User: What is the target?

Model: It is a peptidase M48 domain-containing protein from Magnetovibrio, possibly just one domain of it.

User: Here are the starting sequences. Where does this 79-residue minibinder sit?

Target: MKFLRRFVKAACVCVLLTSLTQTSGVAEDGVFVCTLANGADVPIVLDNALLNIAIAIRDAQGRPFIIANPQVMAAFKPATRWFWLAHECAHHQLGHTLGHYGPDREQQADCLAAKQLVKNNQMGGSDLQAIEDDISKVESSSSAHLPGPARAAEITDCVRSQVNEGQND

Binder: MVEIELDADKKVLKIYIPDKDKEVKVPLSDEFLALLLKAAKDSKDGKLPFRAIDMGNSILIRFLDPDGRVAGVVYVELD

Here is the predicted structure of the unmutated complex.
């Protein structure tokens, strides 16, 4: 096991700053940001009465939102909270909230979310482990397709492919 | 504390915000109107169930299906 650190380096930061198409992750002020390919930022609305952990949705005029239950979110480790938000952001980024999806849409959203956080240096090995632990214990409260352990394994495989493409440590 | 009236004939959602003494009319697509009519029909009292989330300069209105989940949303800017 190696210390892959926030301080992983000016070189990594320089590469990440050039990604302009769409992004999700934690900004310098600790606030989660979801940006679509057209440059639109997706507002995050907090609702303690939401039965879901979080949801990606568009309003009557097609404007994108993420709604999250902060009390439910607080039951997860910090890395998992960022992952839940990145997952909903990925639904917007992949066009799922416009009806453009197939049967693997939840797996696609998981994968894009994890890849973006890894690419931003906001998900390291210990964060991935925390996410996998939290997801493995989640009973289905939504129509997620994979059981928790299988979902965690697919996220690991997806992150492994991203690391091999950009970094071999 | 918002008050909502669905005008199906005009395909408009009327939202009255008492604190601002302001009415907002949101035009609805046929698909979104059908969503709201179904939510109202499926409710216990025939009324459109919702929760309003105050965001300061705006309000998000979240409509509820019979399971208490999200049936649809409407966003209103308050200037």

Model: It sits on the target's strands and loops from Val45 to Ile67. The site offers hydrophobic side chains such as Ile57 and Phe65, charged ones such as Asp47, and exposed backbone around Ala60. All structures and changes in binding described here are computed, not measured.

User: In the first trial, how does binding shift, if at all, with lysine 25 to glutamate and phenylalanine 32 to tyrosine?

Model: It is predicted to shift sharply upward, so this becomes the template. The binder's Phe32, in its first helix, rests against target Ala60. Tyr32 keeps that contact, also packs against Asp59, and hydrogen-bonds to the backbone of Arg58. Position 25 has no steady contact either way. The added hydroxyl is a plausible cause, but the mutations come together, so neither can take sole credit.

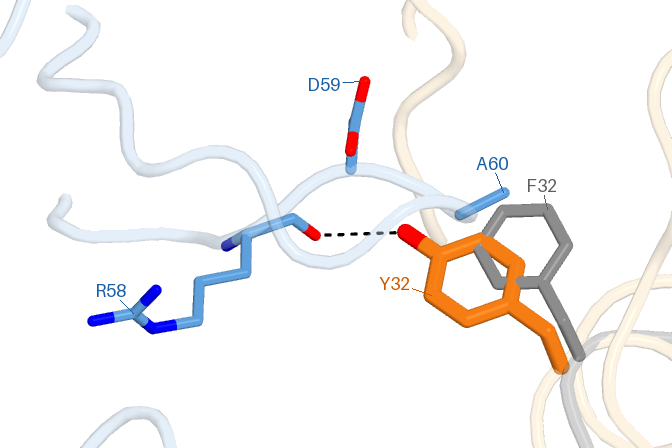
Phenylalanine 32 to tyrosine beside target Arg58, Asp59 and Ala60, with the old side chain gray, the new one orange and target residues blue. The close-ups each come from a single predicted structure, whose polar contacts are dashed; the text goes by what most predictions agree on, which may be fewer bonds.

User: Is binding better after glycine 72 to alanine, or not?

Model: Not better; the prediction is about unchanged, and the template stays. The new methyl on the binder's sixth strand grazes target Ile57. Binder Arg62 gains contact with Ile67 while Val70 loses Ile57, perhaps an even trade.

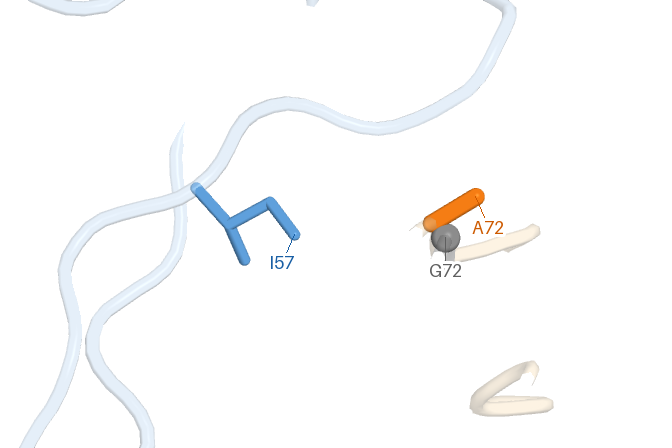
Glycine 72 to alanine, with target Ile57.

User: How does alanine 8 to proline change affinity?

Model: It probably leaves predicted affinity unchanged, so it isn't kept. Neither residue in this binder loop steadily touches the target. Binder Leu60 loses contact with target Val45, at no evident cost.

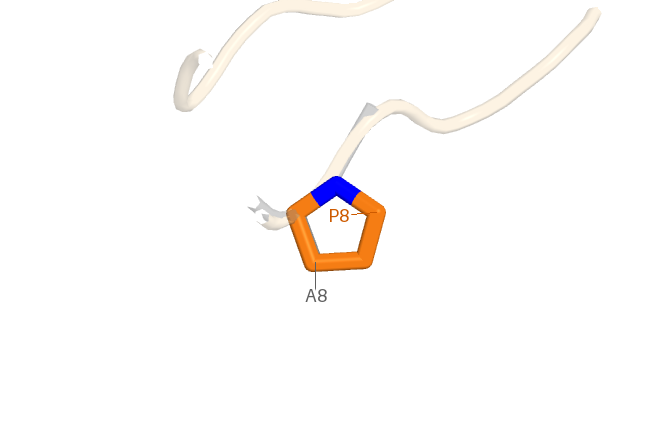
Alanine 8 to proline, with no target residue close enough to draw.

User: Does binding shift with valine 26 to glutamine plus arginine 51 to glutamate?

Model: It shifts far downward in the prediction, and both are dropped. Where binder Val26 only brushes target Ala60 and Gln61, Gln26 packs against them and hydrogen-bonds to Gln61, though neighboring Pro27 loses its own bond there. On the fourth strand, the template's Arg51 forms a salt bridge with target Asp47 and lies against Ala49; Glu51 merely skims Ala49. Binder Arg62 and Val70 also lose packing. Placing a negative charge near Asp47 is a likely problem, although this trial doesn't isolate it.

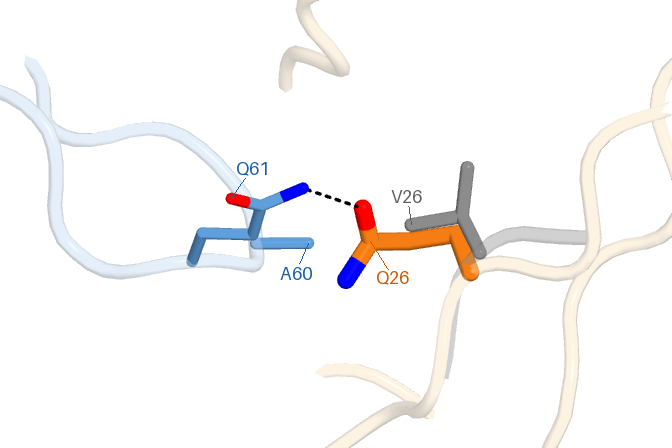
Valine 26 to glutamine, with target Ala60 and Gln61.

User: Is binding better after leucine 60 to glutamine?

Model: No, it is predicted to be much worse. Leu60, on the binder's fifth strand, nestles against target Val45, Phe65 and Ile67. The variant has no reliable placement on the target. A polar amide presumably suits that greasy patch poorly, and the template keeps leucine.

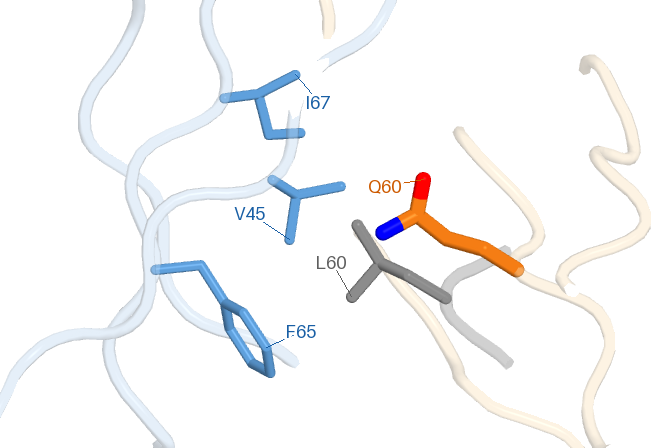
Leucine 60 to glutamine, with target Val45, Phe65 and Ile67.

User: What do aspartate 67 to tyrosine and tyrosine 75 to asparagine do to affinity?

Model: They lower predicted affinity greatly and are discarded. Binder loop position 67 just grazes target Leu51 either way. Tyr75, on the sixth strand, spreads across target Asp59, Arg63 and Phe65. Asn75 retains the backbone hydrogen bond to Arg63 but packs only against Phe65. Binder Leu60 also loses Ile67, and a new salt bridge from Glu77 to target Arg63 doesn't rescue the pair. I suspect the loss of the broad ring at 75.

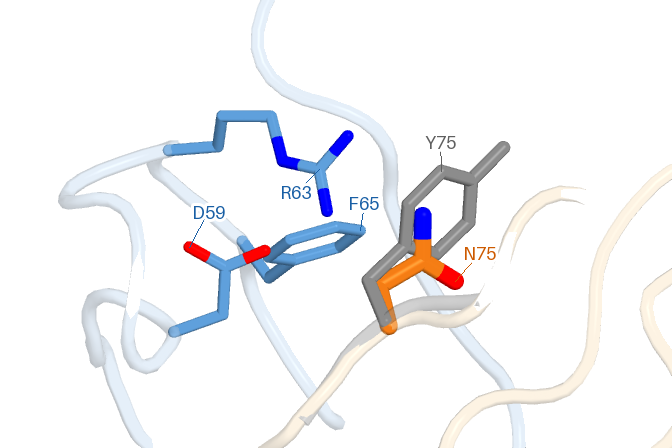
Tyrosine 75 to asparagine, with target Asp59, Arg63 and Phe65.

User: Does glycine 68 to glutamine shift binding?

Model: It doesn't noticeably shift in the prediction, so the template stands. Both residues in this binder loop only skim target Leu51, so the longer side chain seems to find little to hold.

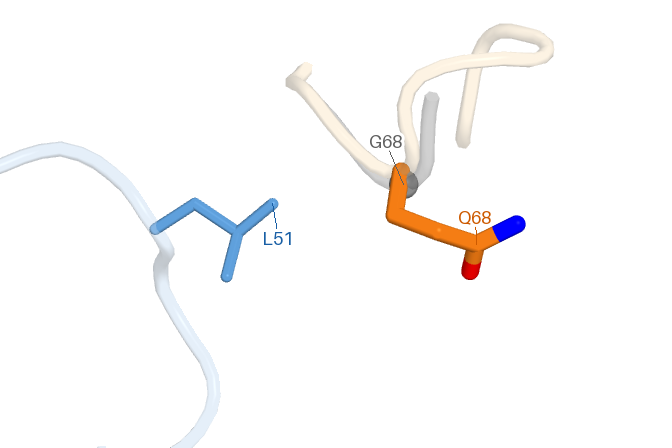
Glycine 68 to glutamine, with target Leu51.

User: Is binding better after valine 74 to arginine, or not?

Model: It is computed to be far worse, so valine stays. Val74, on the binder's sixth strand, makes only slight contact with target Asp59 and Ala60, yet the variant has no convincing bound arrangement. Lost contacts hardly explain that. A large side chain may disturb this strand, where neighboring Val73 and Tyr75 hydrogen-bond to the target through backbone.

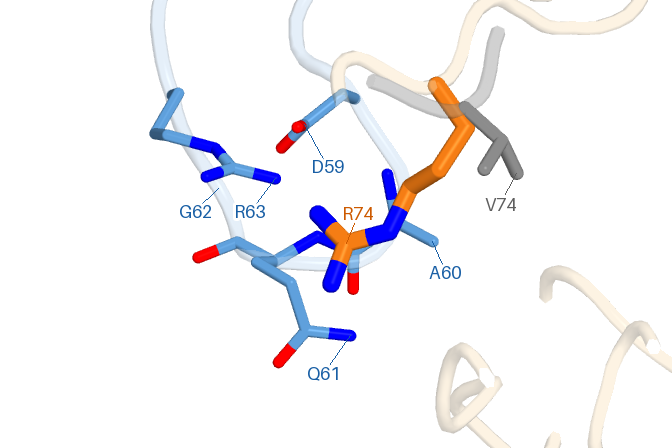
Valine 74 to arginine, laid onto the earlier design's pose, with target Asp59, Ala60, Gln61, Gly62 and Arg63.

User: How does affinity change with proline 27 to arginine and leucine 60 to valine?

Model: It is expected to drop steeply, and neither is kept. In the template, Pro27 on the third strand makes a backbone hydrogen bond to target Gln61, and Leu60 covers Val45, Phe65 and Ile67. The variant cannot be placed with confidence. Valine may be too short for that patch, or the strand may need proline's rigidity; the trial can't separate them.

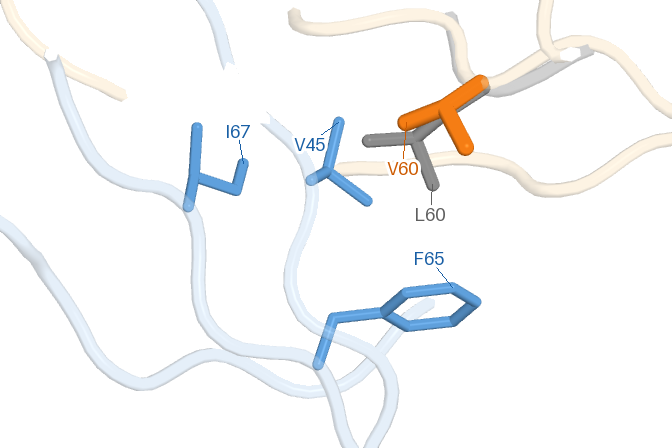
Leucine 60 to valine, with target Val45, Phe65 and Ile67.

User: Which way, if any, does isoleucine 53 to tyrosine shift binding?

Model: Strongly downward, by prediction, so isoleucine remains. Ile53, on the binder's fourth strand, fits against target Val45 and Asp47. With tyrosine, no dependable complex emerges, suggesting the ring is too bulky there.

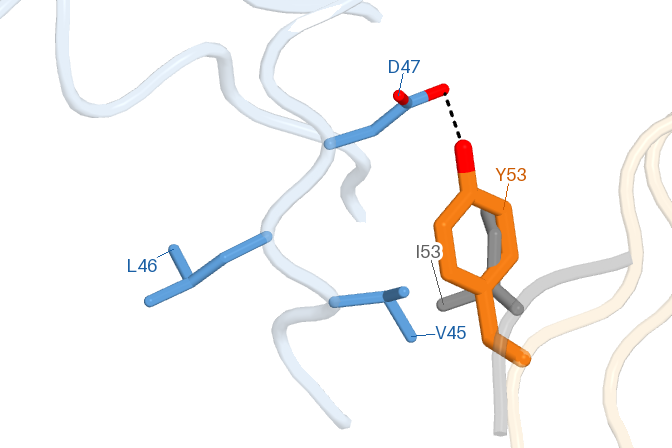
Isoleucine 53 to tyrosine, with target Val45, Leu46 and Asp47.

User: Is binding better after aspartate 67 to glutamate?

Model: Not better; it is modelled as about the same, and the template is unchanged. The binder loop keeps its negative charge and its glancing contact with target Leu51, so the extra length appears to matter little.

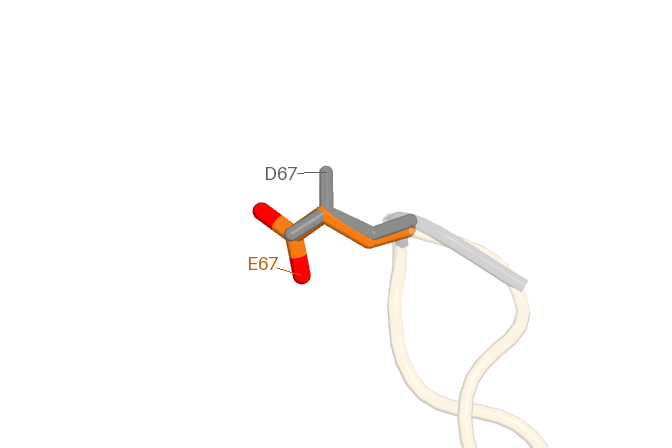
Aspartate 67 to glutamate, with no target residue close enough to draw.

User: How does valine 74 to tyrosine change affinity?

Model: It lowers predicted affinity heavily and is set aside. As with arginine, the binder trades a light touch on target Asp59 and Ala60 for an uncertain placement. Since a charged residue and an aromatic one fare alike, size or the loss of valine's strand-favoring shape seems the likelier cause.

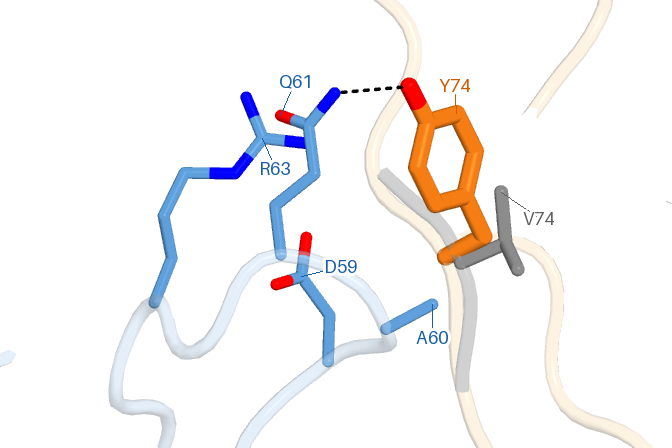
Valine 74 to tyrosine, with target Asp59, Ala60, Gln61 and Arg63.

User: Does binding shift with arginine 69 to glutamate?

Model: It shifts downward in the prediction, so arginine stays. The binder's loop residue Arg69 lies against target Leu51, whereas Glu69 only brushes Leu51 and Asn52. The shorter side chain probably covers the leucine less well, and the reversed charge may contribute.

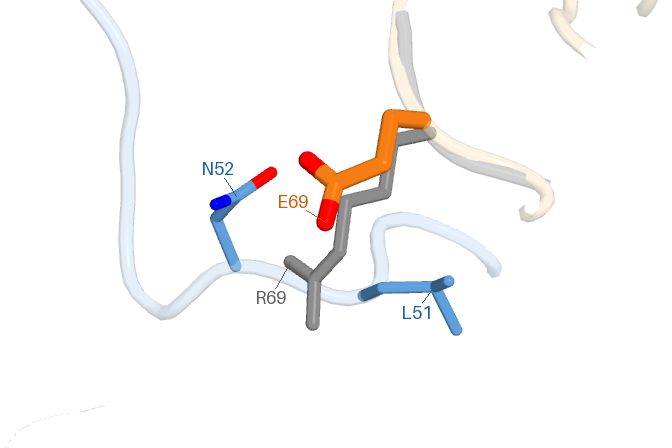
Arginine 69 to glutamate, with target Leu51 and Asn52.

User: Is binding better after arginine 62 to leucine, or not?

Model: Better, yes, as predicted, and this becomes the template. Arg62, on the binder's fifth strand, forms a salt bridge with target Asp47 and touches Leu50. Leu62 gives up both and packs against Ile67. Binder Arg69 gains a hydrogen bond to Asn52, while Val70 loses Ile57. Because binder Arg51 still pairs with Asp47, extending the hydrophobic contact beside Leu60 may be worth more than another charge.

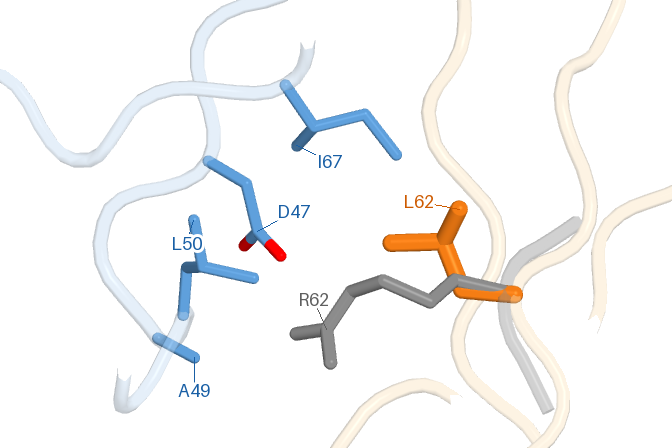
Arginine 62 to leucine, with target Asp47, Ala49, Leu50 and Ile67.

User: How does arginine 51 to lysine change affinity?

Model: It lowers predicted affinity substantially, so the template keeps arginine. The binder's Lys51 preserves the salt bridge to target Asp47 but loses the packing against Ala49. Positive charge alone seems insufficient; arginine's flat, wide tip may supply both contacts at once.

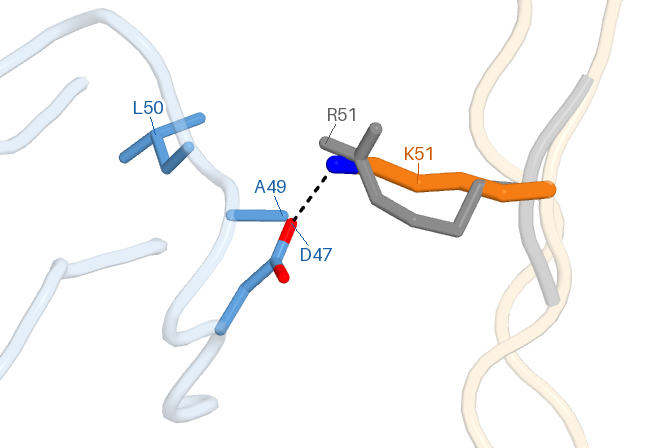
Arginine 51 to lysine, with target Asp47, Ala49 and Leu50.

User: How does binding shift with leucine 62 to isoleucine and valine 73 to histidine?

Model: It is predicted to fall a long way, and both are dropped. In the template, Leu62 meets target Ile67, while Val73 packs against Ile57 and Asp59 and pairs its backbone with Ala60's. The variant has no trustworthy pose. A larger, polar histidine could disrupt that pairing, but isoleucine's different branching could also be responsible.

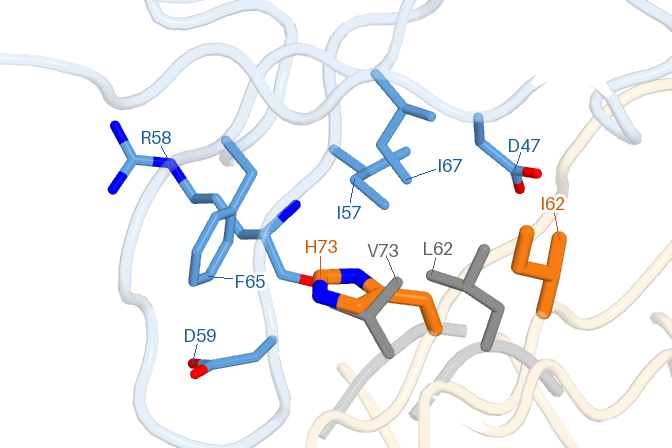
Valine 73 to histidine and leucine 62 to isoleucine, with target Asp47, Ile57, Arg58, Asp59, Phe65 and Ile67.

User: Is binding better after leucine 62 to valine and glycine 72 to serine?

Model: No, the prediction is much worse, and the template holds. Binder Val62 scarcely reaches target Ile67, position 72 still only grazes Ile57, and binder Tyr32 loses its hydrogen bond to Arg58. Valine's shorter reach is a reasonable suspect, though serine may share the blame.

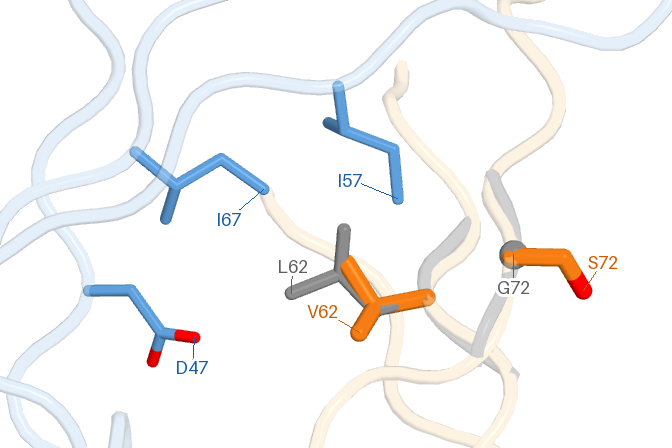
Leucine 62 to valine and glycine 72 to serine, with target Asp47, Ile57 and Ile67.

User: Which design is best overall?

Model: The one carrying lysine 25 to glutamate, phenylalanine 32 to tyrosine and arginine 62 to leucine. It is predicted to bind far better than the start, with a confidently modelled interface.

Final sequence: MVEIELDADKKVLKIYIPDKDKEVEVPLSDEYLALLLKAAKDSKDGKLPFRAIDMGNSILILFLDPDGRVAGVVYVELD

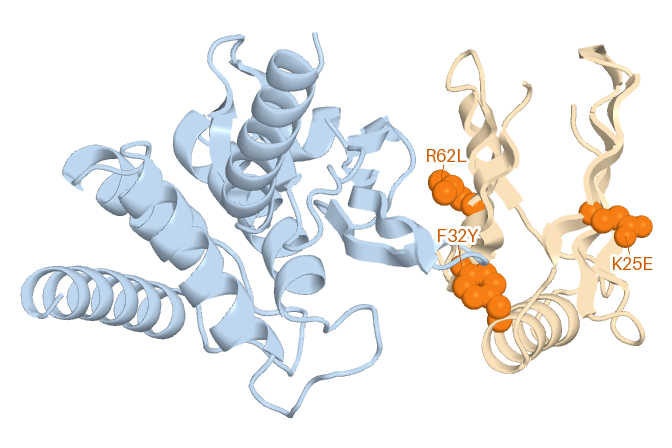
The whole final complex, with the target pale blue, the binder pale orange and side chains that differ from the start as orange spheres.

User: What does this target want from a binder?

Model: The predictions favor aliphatic side chains over target Val45, Phe65 and Ile67, supplied by binder Ile53, Leu60 and Leu62. They favor arginine at binder position 51, for Asp47 and Ala49, and at 69, for Leu51 and Asn52. Along the target's Ile57 to Arg63 stretch, the best design uses tyrosines at 32 and 75, a compact Val73, and backbone hydrogen bonds from Pro27, Val73 and Tyr75.

They argue against bulky replacements at binder positions 53 and 74, glutamine at 60, lysine at 51 and glutamate at 69. Shortening 60, 62 or 75 also looks risky, though that evidence comes only from paired mutations. The single mutations at 8, 67, 68 and 72 offer no predicted gain.